The target is a DUF3077 domain-containing protein from Pseudomonas.

Target sequence: MSKLKPLQSNLCQTPVFYYDADAPLTDLHECATQRCNAARDLMYSISCLGFSQIDDKDLRHFSTAAWLLLQDGCDVLAAIGWKMDHSAAH

Starting minibinder: DRKEKIEKLKKELEEAKKEEDGLSRLLKLLKIVAKLLALASEEEAIEAFEKLAFFLKAAAENPDDPDEFEKVIDDMAEFVIEFIEKLLSE

Modelled complex:
């Protein structure tokens, strides 16, 4: 039975998005860094647009998308850190 | 060289803090954070990703009160200062 952990990005009453905490560390790391880097690159790309091209609605939309990616990546990175600390103990 | 790139970003931060328009200031700060994250190691970046997730969620909620929005931006600027100092203290 694999350990499925809910993501913090589930802001609904019943969580529907999980990650597999028993996945190999290399797979967890790759998936987490992909999301964090995607959020970083999204912020960079949006920040290169002129102020007159972005309004409050656009800010809310891109912030939500970047947050979803980043929160999911951070949840998995935190899980990797816990597993690595306990493994490094011996 | 990483240190030279970070010193250039520190100068960009000082100019961004002078921006009177909150949306424009936020966008400049996001650009600086993205560049800093690209220069940081994974270990250095983890806490920064977590802080950034918090600021993006706050920005996505788009506070109705202009003073609350300005506080989010000011808190983010303080975070950017701390992140730069961490990377320079290497």
């Amino acid at each position: 039975m694999s350990k499925l952990k809910p993501l913090q990005s589930n802001l609904c009453q019943t969580p529907v998005f999980y990650y597999d905490a028993d996945a190999p560390l290399t797979d967890l790391h790759e998936c987490a860094t992909q999301r964090c880097n995607a959020a970083r690159d999204l912020m960079y790309s949006i920040s290169c647009l002129g102020f007159s091209q972005i309004d409050d609605k656009d800010l809310r939309h891109f912030s939500t998308a970047a947050w979803l990616l980043l929160q999911d990546g951070c949840d998995v990175l935190a899980a990797i850190g816990w597993k690595m600390d306990h493994s490094a103990a011996h | 060289d990483r240190k030279e790139k970070i010193e250039k970003l520190k100068k960009e931060l000082e100019e961004a803090k002078k921006e009177e328009d909150g949306l424009s200031r936020l966008l400049k700060l996001l650009k600086i954070v993205a560049k800093l994250l690209a220069l940081a190691s994974e270990e250095e970046a983890i806490e920064a990703f977590e802080k950034l997730a918090f600021f993006l969620k706050a920005a996505a909620e788009n506070p109705d009160d202009p003073d609350e929005f300005e506080k989010v931006i000011d808190d983010m600027a303080e975070f950017v200062i701390e992140f730069i100092e961490k990377l320079l203290s290497e």

All structures and binding effects described here are computed predictions, and none has been measured.

How does a candidate with F49W, K57M and A60E, all in the binder's helix 3, compare with the starting template?

Result: It is far inferior by the score. In the template, F49 rests against target C36 and L70, K57 against target W67, and A60 against target S63. The candidate cannot be placed reliably on the target. Added bulk or charge may disrupt the fit, but no single substitution can be blamed.

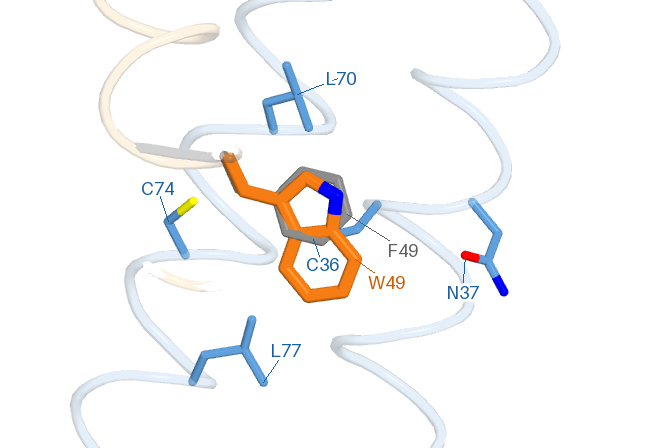
F49W near target C36, L70 and C74, with the old side chain gray, the new one orange and target residues blue. Dashes in these pictures mark polar contacts in a single prediction; some don't hold up in repeat predictions, and the text doesn't count them.

What happens with F49Y and L56A, both in helix 3?

Result: The score is essentially unchanged. Binder Y49 keeps the phenylalanine's contacts with target C36 and L70. Alanine at binder position 56 still meets target A66 and W67 but no longer reaches M43 or S63. The template stays.

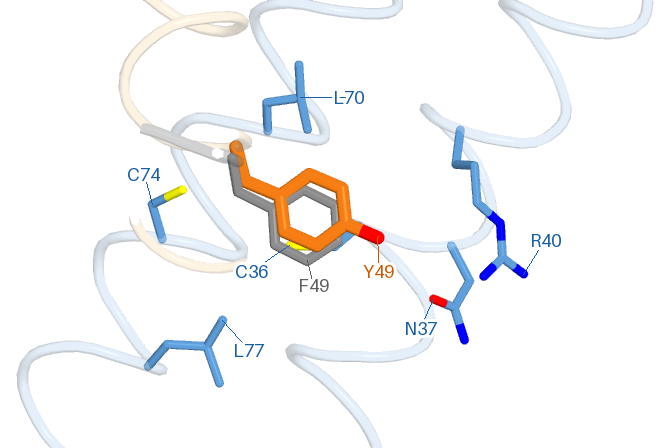
F49Y beside target C36, R40 and L70.

How do D21K, in a binder loop, and A59S, in helix 3, fare together?

Result: This candidate is inferior by the score. Binder position 21 has no lasting target contact with either charge, and serine at 59 only grazes target S63, as alanine does. The contacts do not explain the decline.

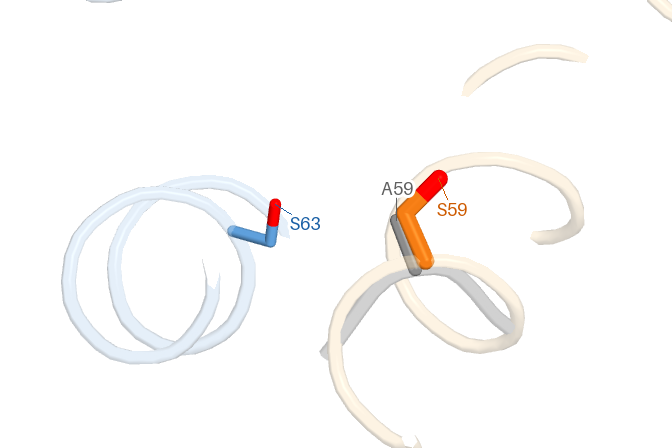
A59S next to target S63.

What follows from D21N in the loop with I46N in helix 3?

Result: By the score, the pair is inferior. Binder N21 makes no steady contact. Binder N46 settles against target L77, which the isoleucine only brushes, while binder E50 loses target C74. This small trade gives no clear cause.

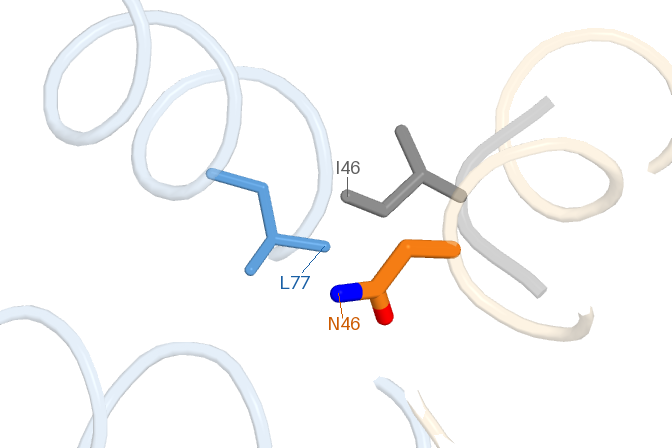
I46N next to target L77.

How does S24K in helix 2 perform alongside F49Y?

Result: The candidate is superior by the score and becomes the template. Binder K24 lies against target F51, which serine hardly reaches, and binder Y49 adds target L77 to C36 and L70. Both longer side chains plausibly cover more nonpolar surface, though their shares cannot be separated.

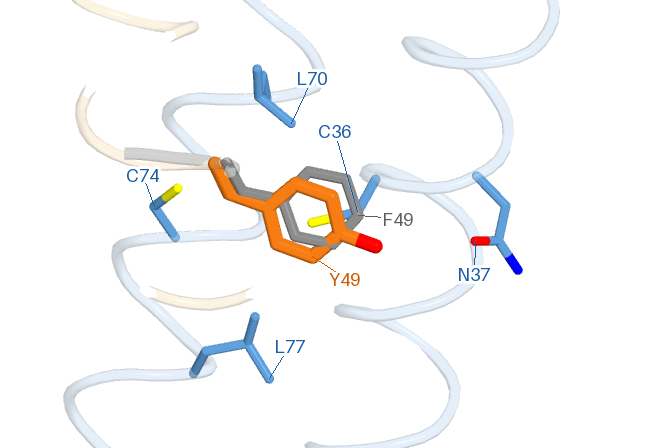
F49Y among target C36, L70, C74 and L77.

What is the effect of E50Y and A59Q, both in helix 3?

Result: They are inferior by the score and are dropped. Binder Y50 keeps the contact with target C74 and adds hydrogen bonds to its backbone and to target D75. Binder Q59 only skims target L59, R60 and S63. Meanwhile, binder L23 loses target D55 and L59, and binder K28 loses target F51. These losses may outweigh the new bonds.

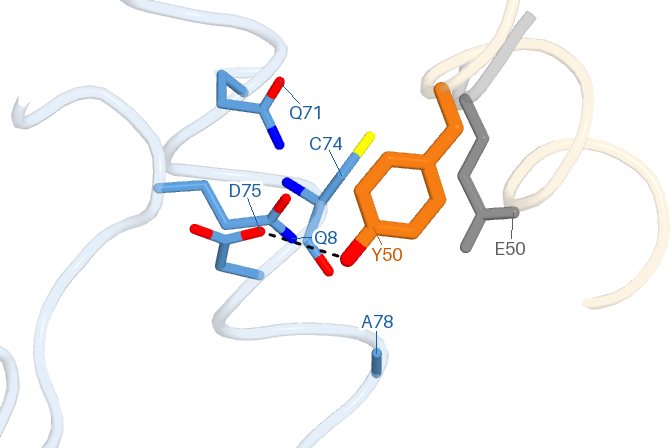
E50Y near target Q71, C74 and D75.

How does the template respond to K35L in helix 2 and A59I in helix 3?

Result: This pair is superior by the score, giving a new template. Leucine at binder position 35 keeps the lysine's contact with target Y44, offering the ring an uncharged partner. Binder I59 fits against target L59 and S63, whereas alanine merely grazes S63. Better nonpolar packing at either site could account for the gain.

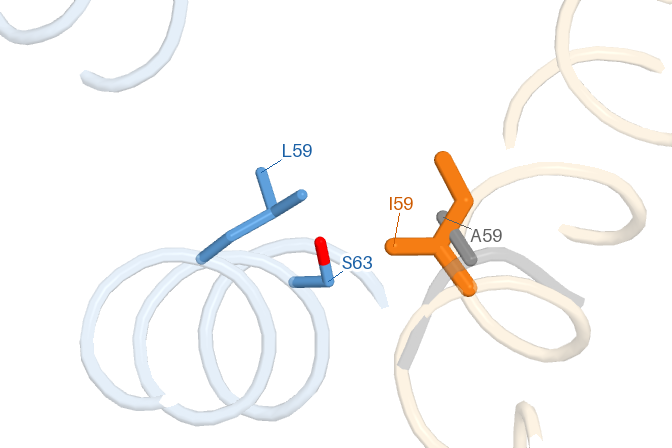
A59I beside target L59 and S63.

What comes of A53W and L56W, one turn apart in helix 3?

Result: By the score, the candidate is far inferior. Binder W53 presses on target W67, L70 and Q71, which alanine scarcely touches, and binder W56 adds target M43 to S63, A66 and W67. However, binder L30, K31 and Y49 lose target F62, S47 and C74, respectively. Two large rings probably crowd the interface and shift the binder.

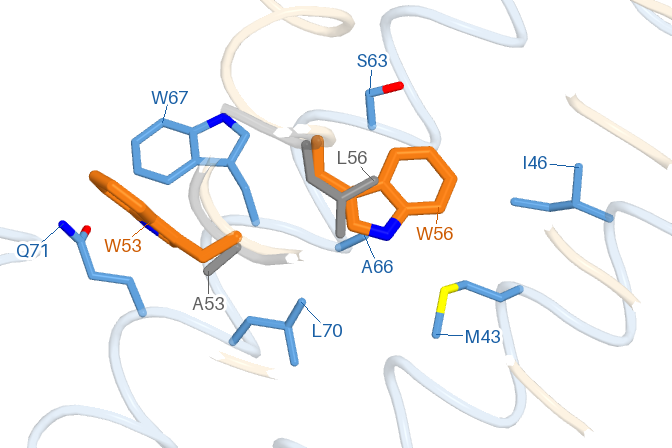
L56W and A53W facing target M43, A66, W67, L70 and Q71.

Where do L35I in helix 2 and I59Y in helix 3 leave the design?

Result: It stays about level by the score, so neither is kept. Binder I35 meets target Y44 as leucine does. Binder Y59 retains target L59 and S63, adds R60, and hydrogen-bonds to the side chain and backbone of D56. Possibly offsetting this, binder L23, L30 and F69 lose their hydrophobic contacts with target I54, F62 and L59, respectively.

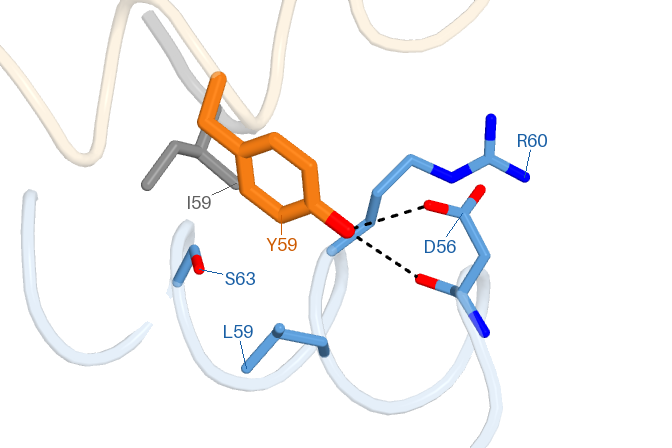
I59Y near target D56, L59, R60 and S63.

How do K28L and A34Y, both in helix 2, compare with the template?

Result: The score hardly moves. Binder position 28 gives up target F51, while binder Y34 reaches target R40 as well as Y44. Binder K31 and L35 both lose target Y44, so the new ring seems to replace existing packing.

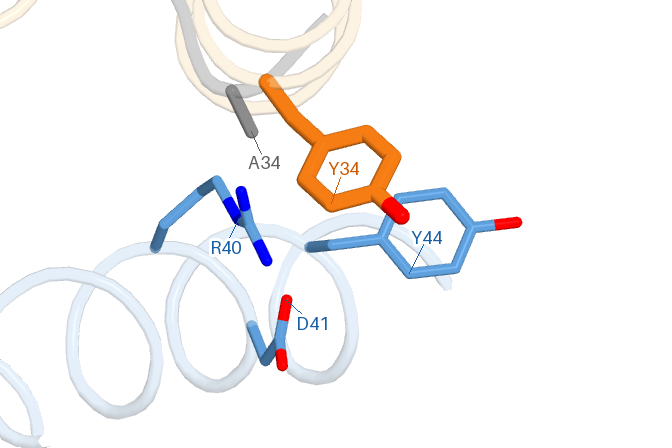
A34Y beside target R40 and Y44.

What do K24A and L27M do in helix 2?

Result: The candidate roughly ties with the template. Binder A24 still touches target F51, suggesting that this contact does not require lysine. Binder M27 also keeps F51 and trades target I54 for I46, one hydrophobic partner for another.

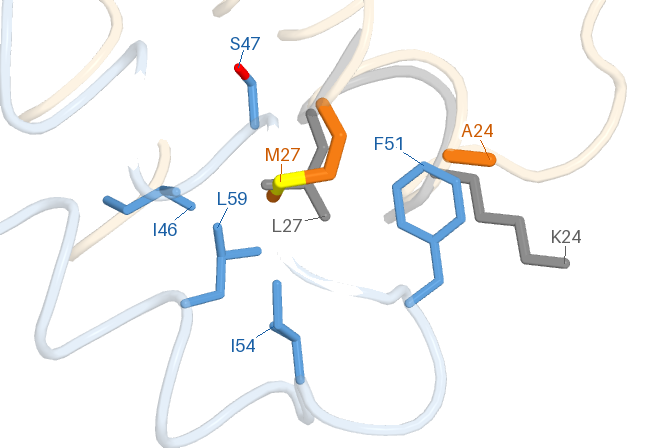
L27M and K24A near target I46, F51 and I54.

How does a candidate fare with L23K in helix 2, I46N in helix 3 and P63A in the following loop?

Result: It is superior by the score, and all three enter the template. Binder L23 has only packing contacts, with target I54 and L59. Lysine keeps L59, hydrogen-bonds to the I54 backbone and forms a salt bridge with target D56. Binder N46 again meets target L77, and binder A63 lies against target D56, L59 and R60, where proline has no steady contact. Nearby, binder D64 pairs with target R60, and the backbone of binder A60 bonds to target S63.

Since I46N also appears in an inferior candidate, the network around binder positions 23 and 63 is the likelier source of the gain, though nothing isolates it.

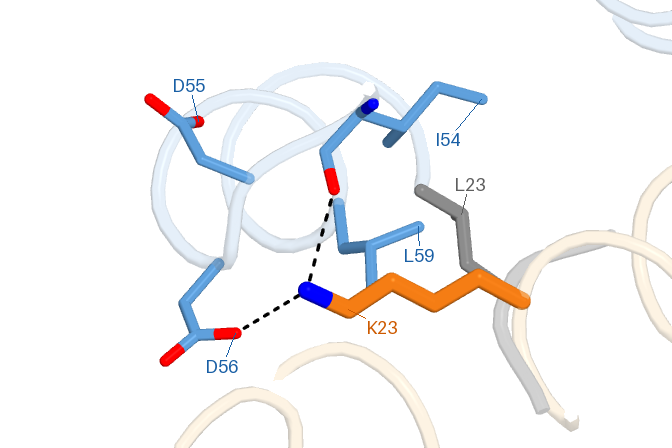
L23K beside target I54, D56 and L59.

What happens when D21N in the loop accompanies L56A in helix 3?

Result: The score is much the same. Binder N21 now touches target F51, unlike the aspartate, while binder A56 keeps target A66 and W67 but loses M43. Binder V33 picks up M43, perhaps compensating.

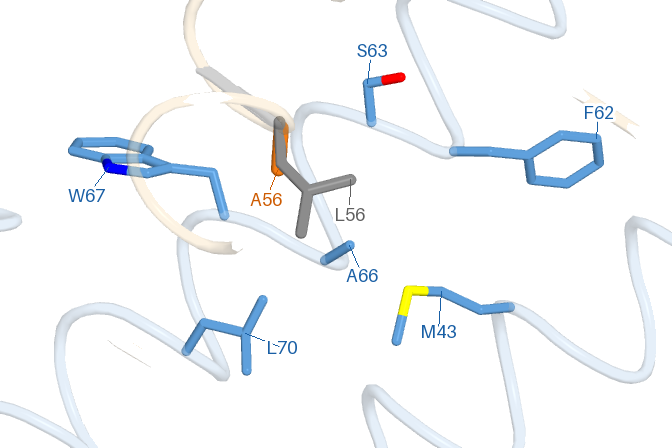
L56A facing target M43, A66 and W67.

What if L56A is paired with I81E in helix 4?

Result: There is no real difference by the score. Neither residue at binder position 81 holds a target contact. Binder A56 and L52 both lose target M43, and binder V33 again gains it. The leucine at 56 appears dispensable.

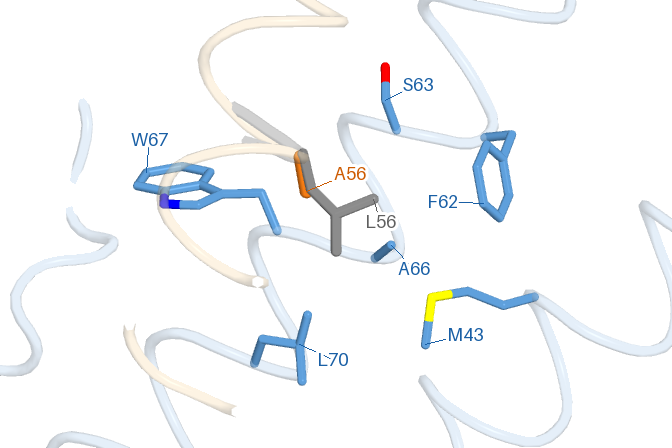
L56A near target M43, F62, A66 and W67.

How do Y49R in helix 3 and A63M in the loop perform?

Result: They are on a par with the template. Binder R49 gives up target C74 and L77 but holds C36 and L70, presumably through its hydrocarbon stem, and binder E50 regains C74. Binder M63 touches the same target D56, L59 and R60 as alanine, so its length finds no new partner.

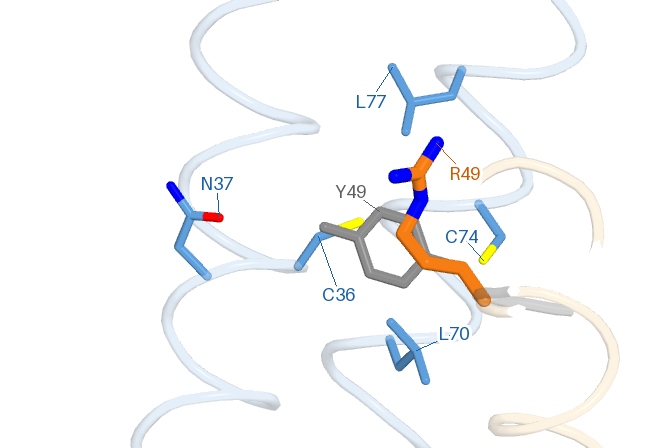
Y49R among target C36, L70, C74 and L77.

What is the outcome of A38K in helix 2 with L87V in helix 4?

Result: The candidate is neither superior nor inferior by the score. Binder K38 lies along target R40, which alanine only brushes, but this brings two positive charges together, and repulsion may cancel the extra packing. Binder position 87 has no steady target contact in either form.

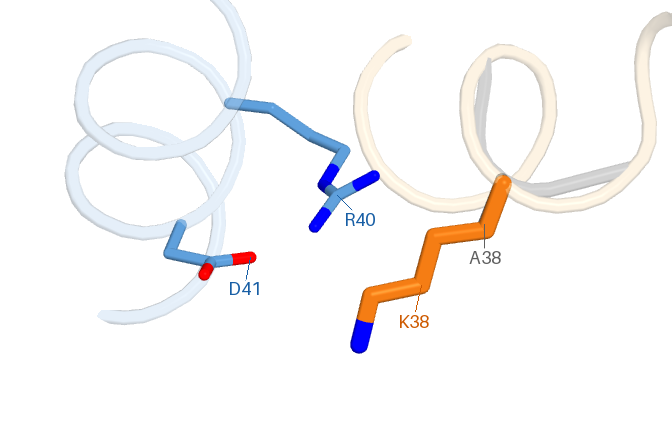
A38K near target R40 and D41.

How does the combination of Y49F and L56A in helix 3 compare?

Result: By the score, it is about equal. Binder F49 retains target C36 and L70 but loses C74 and L77, while binder E50 picks up C74. Binder A56 again loses target M43. The tyrosine's hydroxyl does not seem essential in this setting.

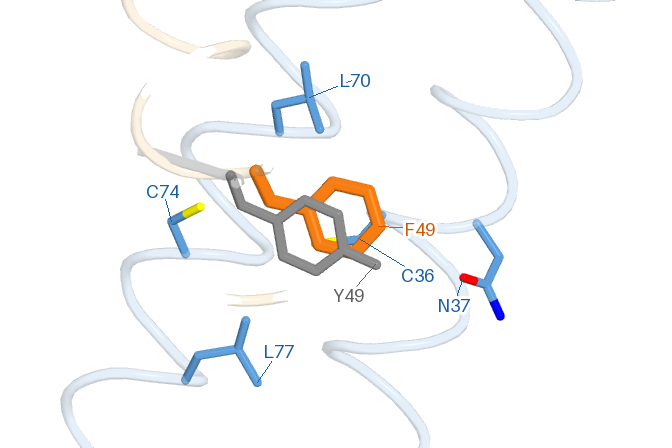
Y49F beside target C36, L70, C74 and L77.

What results from L27S in helix 2 and D64E in the loop after helix 3?

Result: The score stays roughly where it is. Binder S27 exchanges the leucine's packing on target I46 and I54 for contact with F51 and a hydrogen bond to the S47 backbone. Binder L26 and L30 also gain target F51, which may compensate. Binder E64 preserves the aspartate's contact with target D56 and its salt bridge to R60. The template stays.

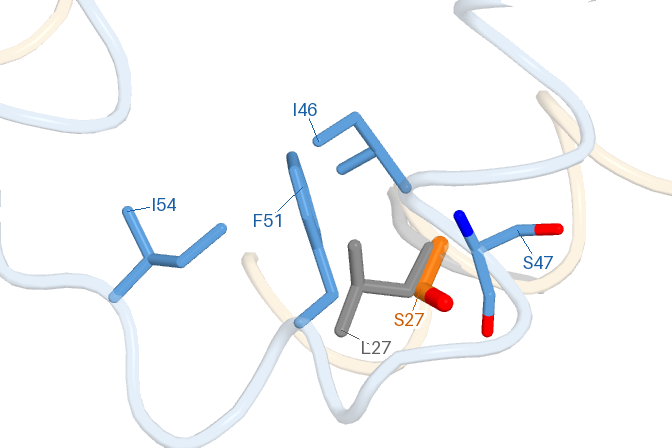
L27S near target I46, S47, F51 and I54.

The best design carries L23K, S24K, K35L, I46N, F49Y, A59I and P63A. It is far superior to the start by the score, and its interface is predicted with confidence.

Final sequence: DRKEKIEKLKKELEEAKKEEDGKKRLLKLLKIVALLLALASEEEANEAYEKLAFFLKAIAENADDPDEFEKVIDDMAEFVIEFIEKLLSE

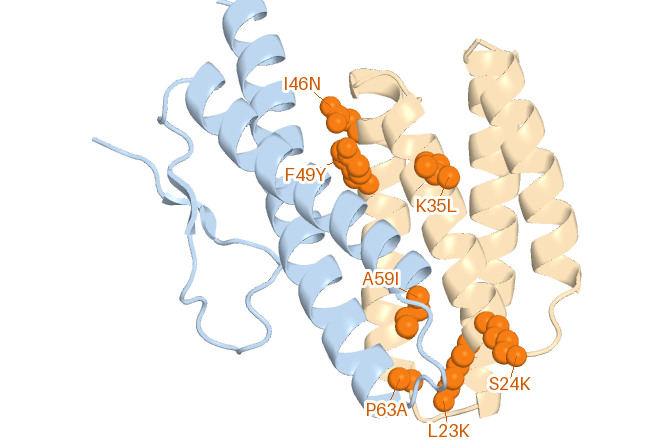
The whole final complex, with the target pale blue, the binder pale orange and the side chains that differ from the start as orange spheres.

The predictions favor a largely nonpolar face on binder helices 2 and 3. Binder L30, L52 and L56 surround target M43, with L30 also reaching F62 and L56 reaching A66 and W67. Binder K31, A34 and L35 cover target Y44, and leucine or isoleucine serves at 35. Binder position 49 faces target C36 and L70 and accepts tyrosine, phenylalanine or arginine. Isoleucine suits binder position 59, beside target S63, and tyrosine is tolerated there.

At the edge, the predictions favor complementary charges: lysine at binder position 23 for target D56, and aspartate or glutamate at 64 for target R60, with alanine or methionine at 63. At the other end, binder E42 hydrogen-bonds to target H29, though no candidate tests its importance.

The combinations to avoid, on these predictions, are tryptophans at both binder positions 53 and 56, and F49W with K57M and A60E. Serine and glutamine at 59 appear only in inferior candidates, although always with another substitution. Extra bulk and new hydrogen bonds bring no predicted advantage in several candidates that give up existing packing to make them.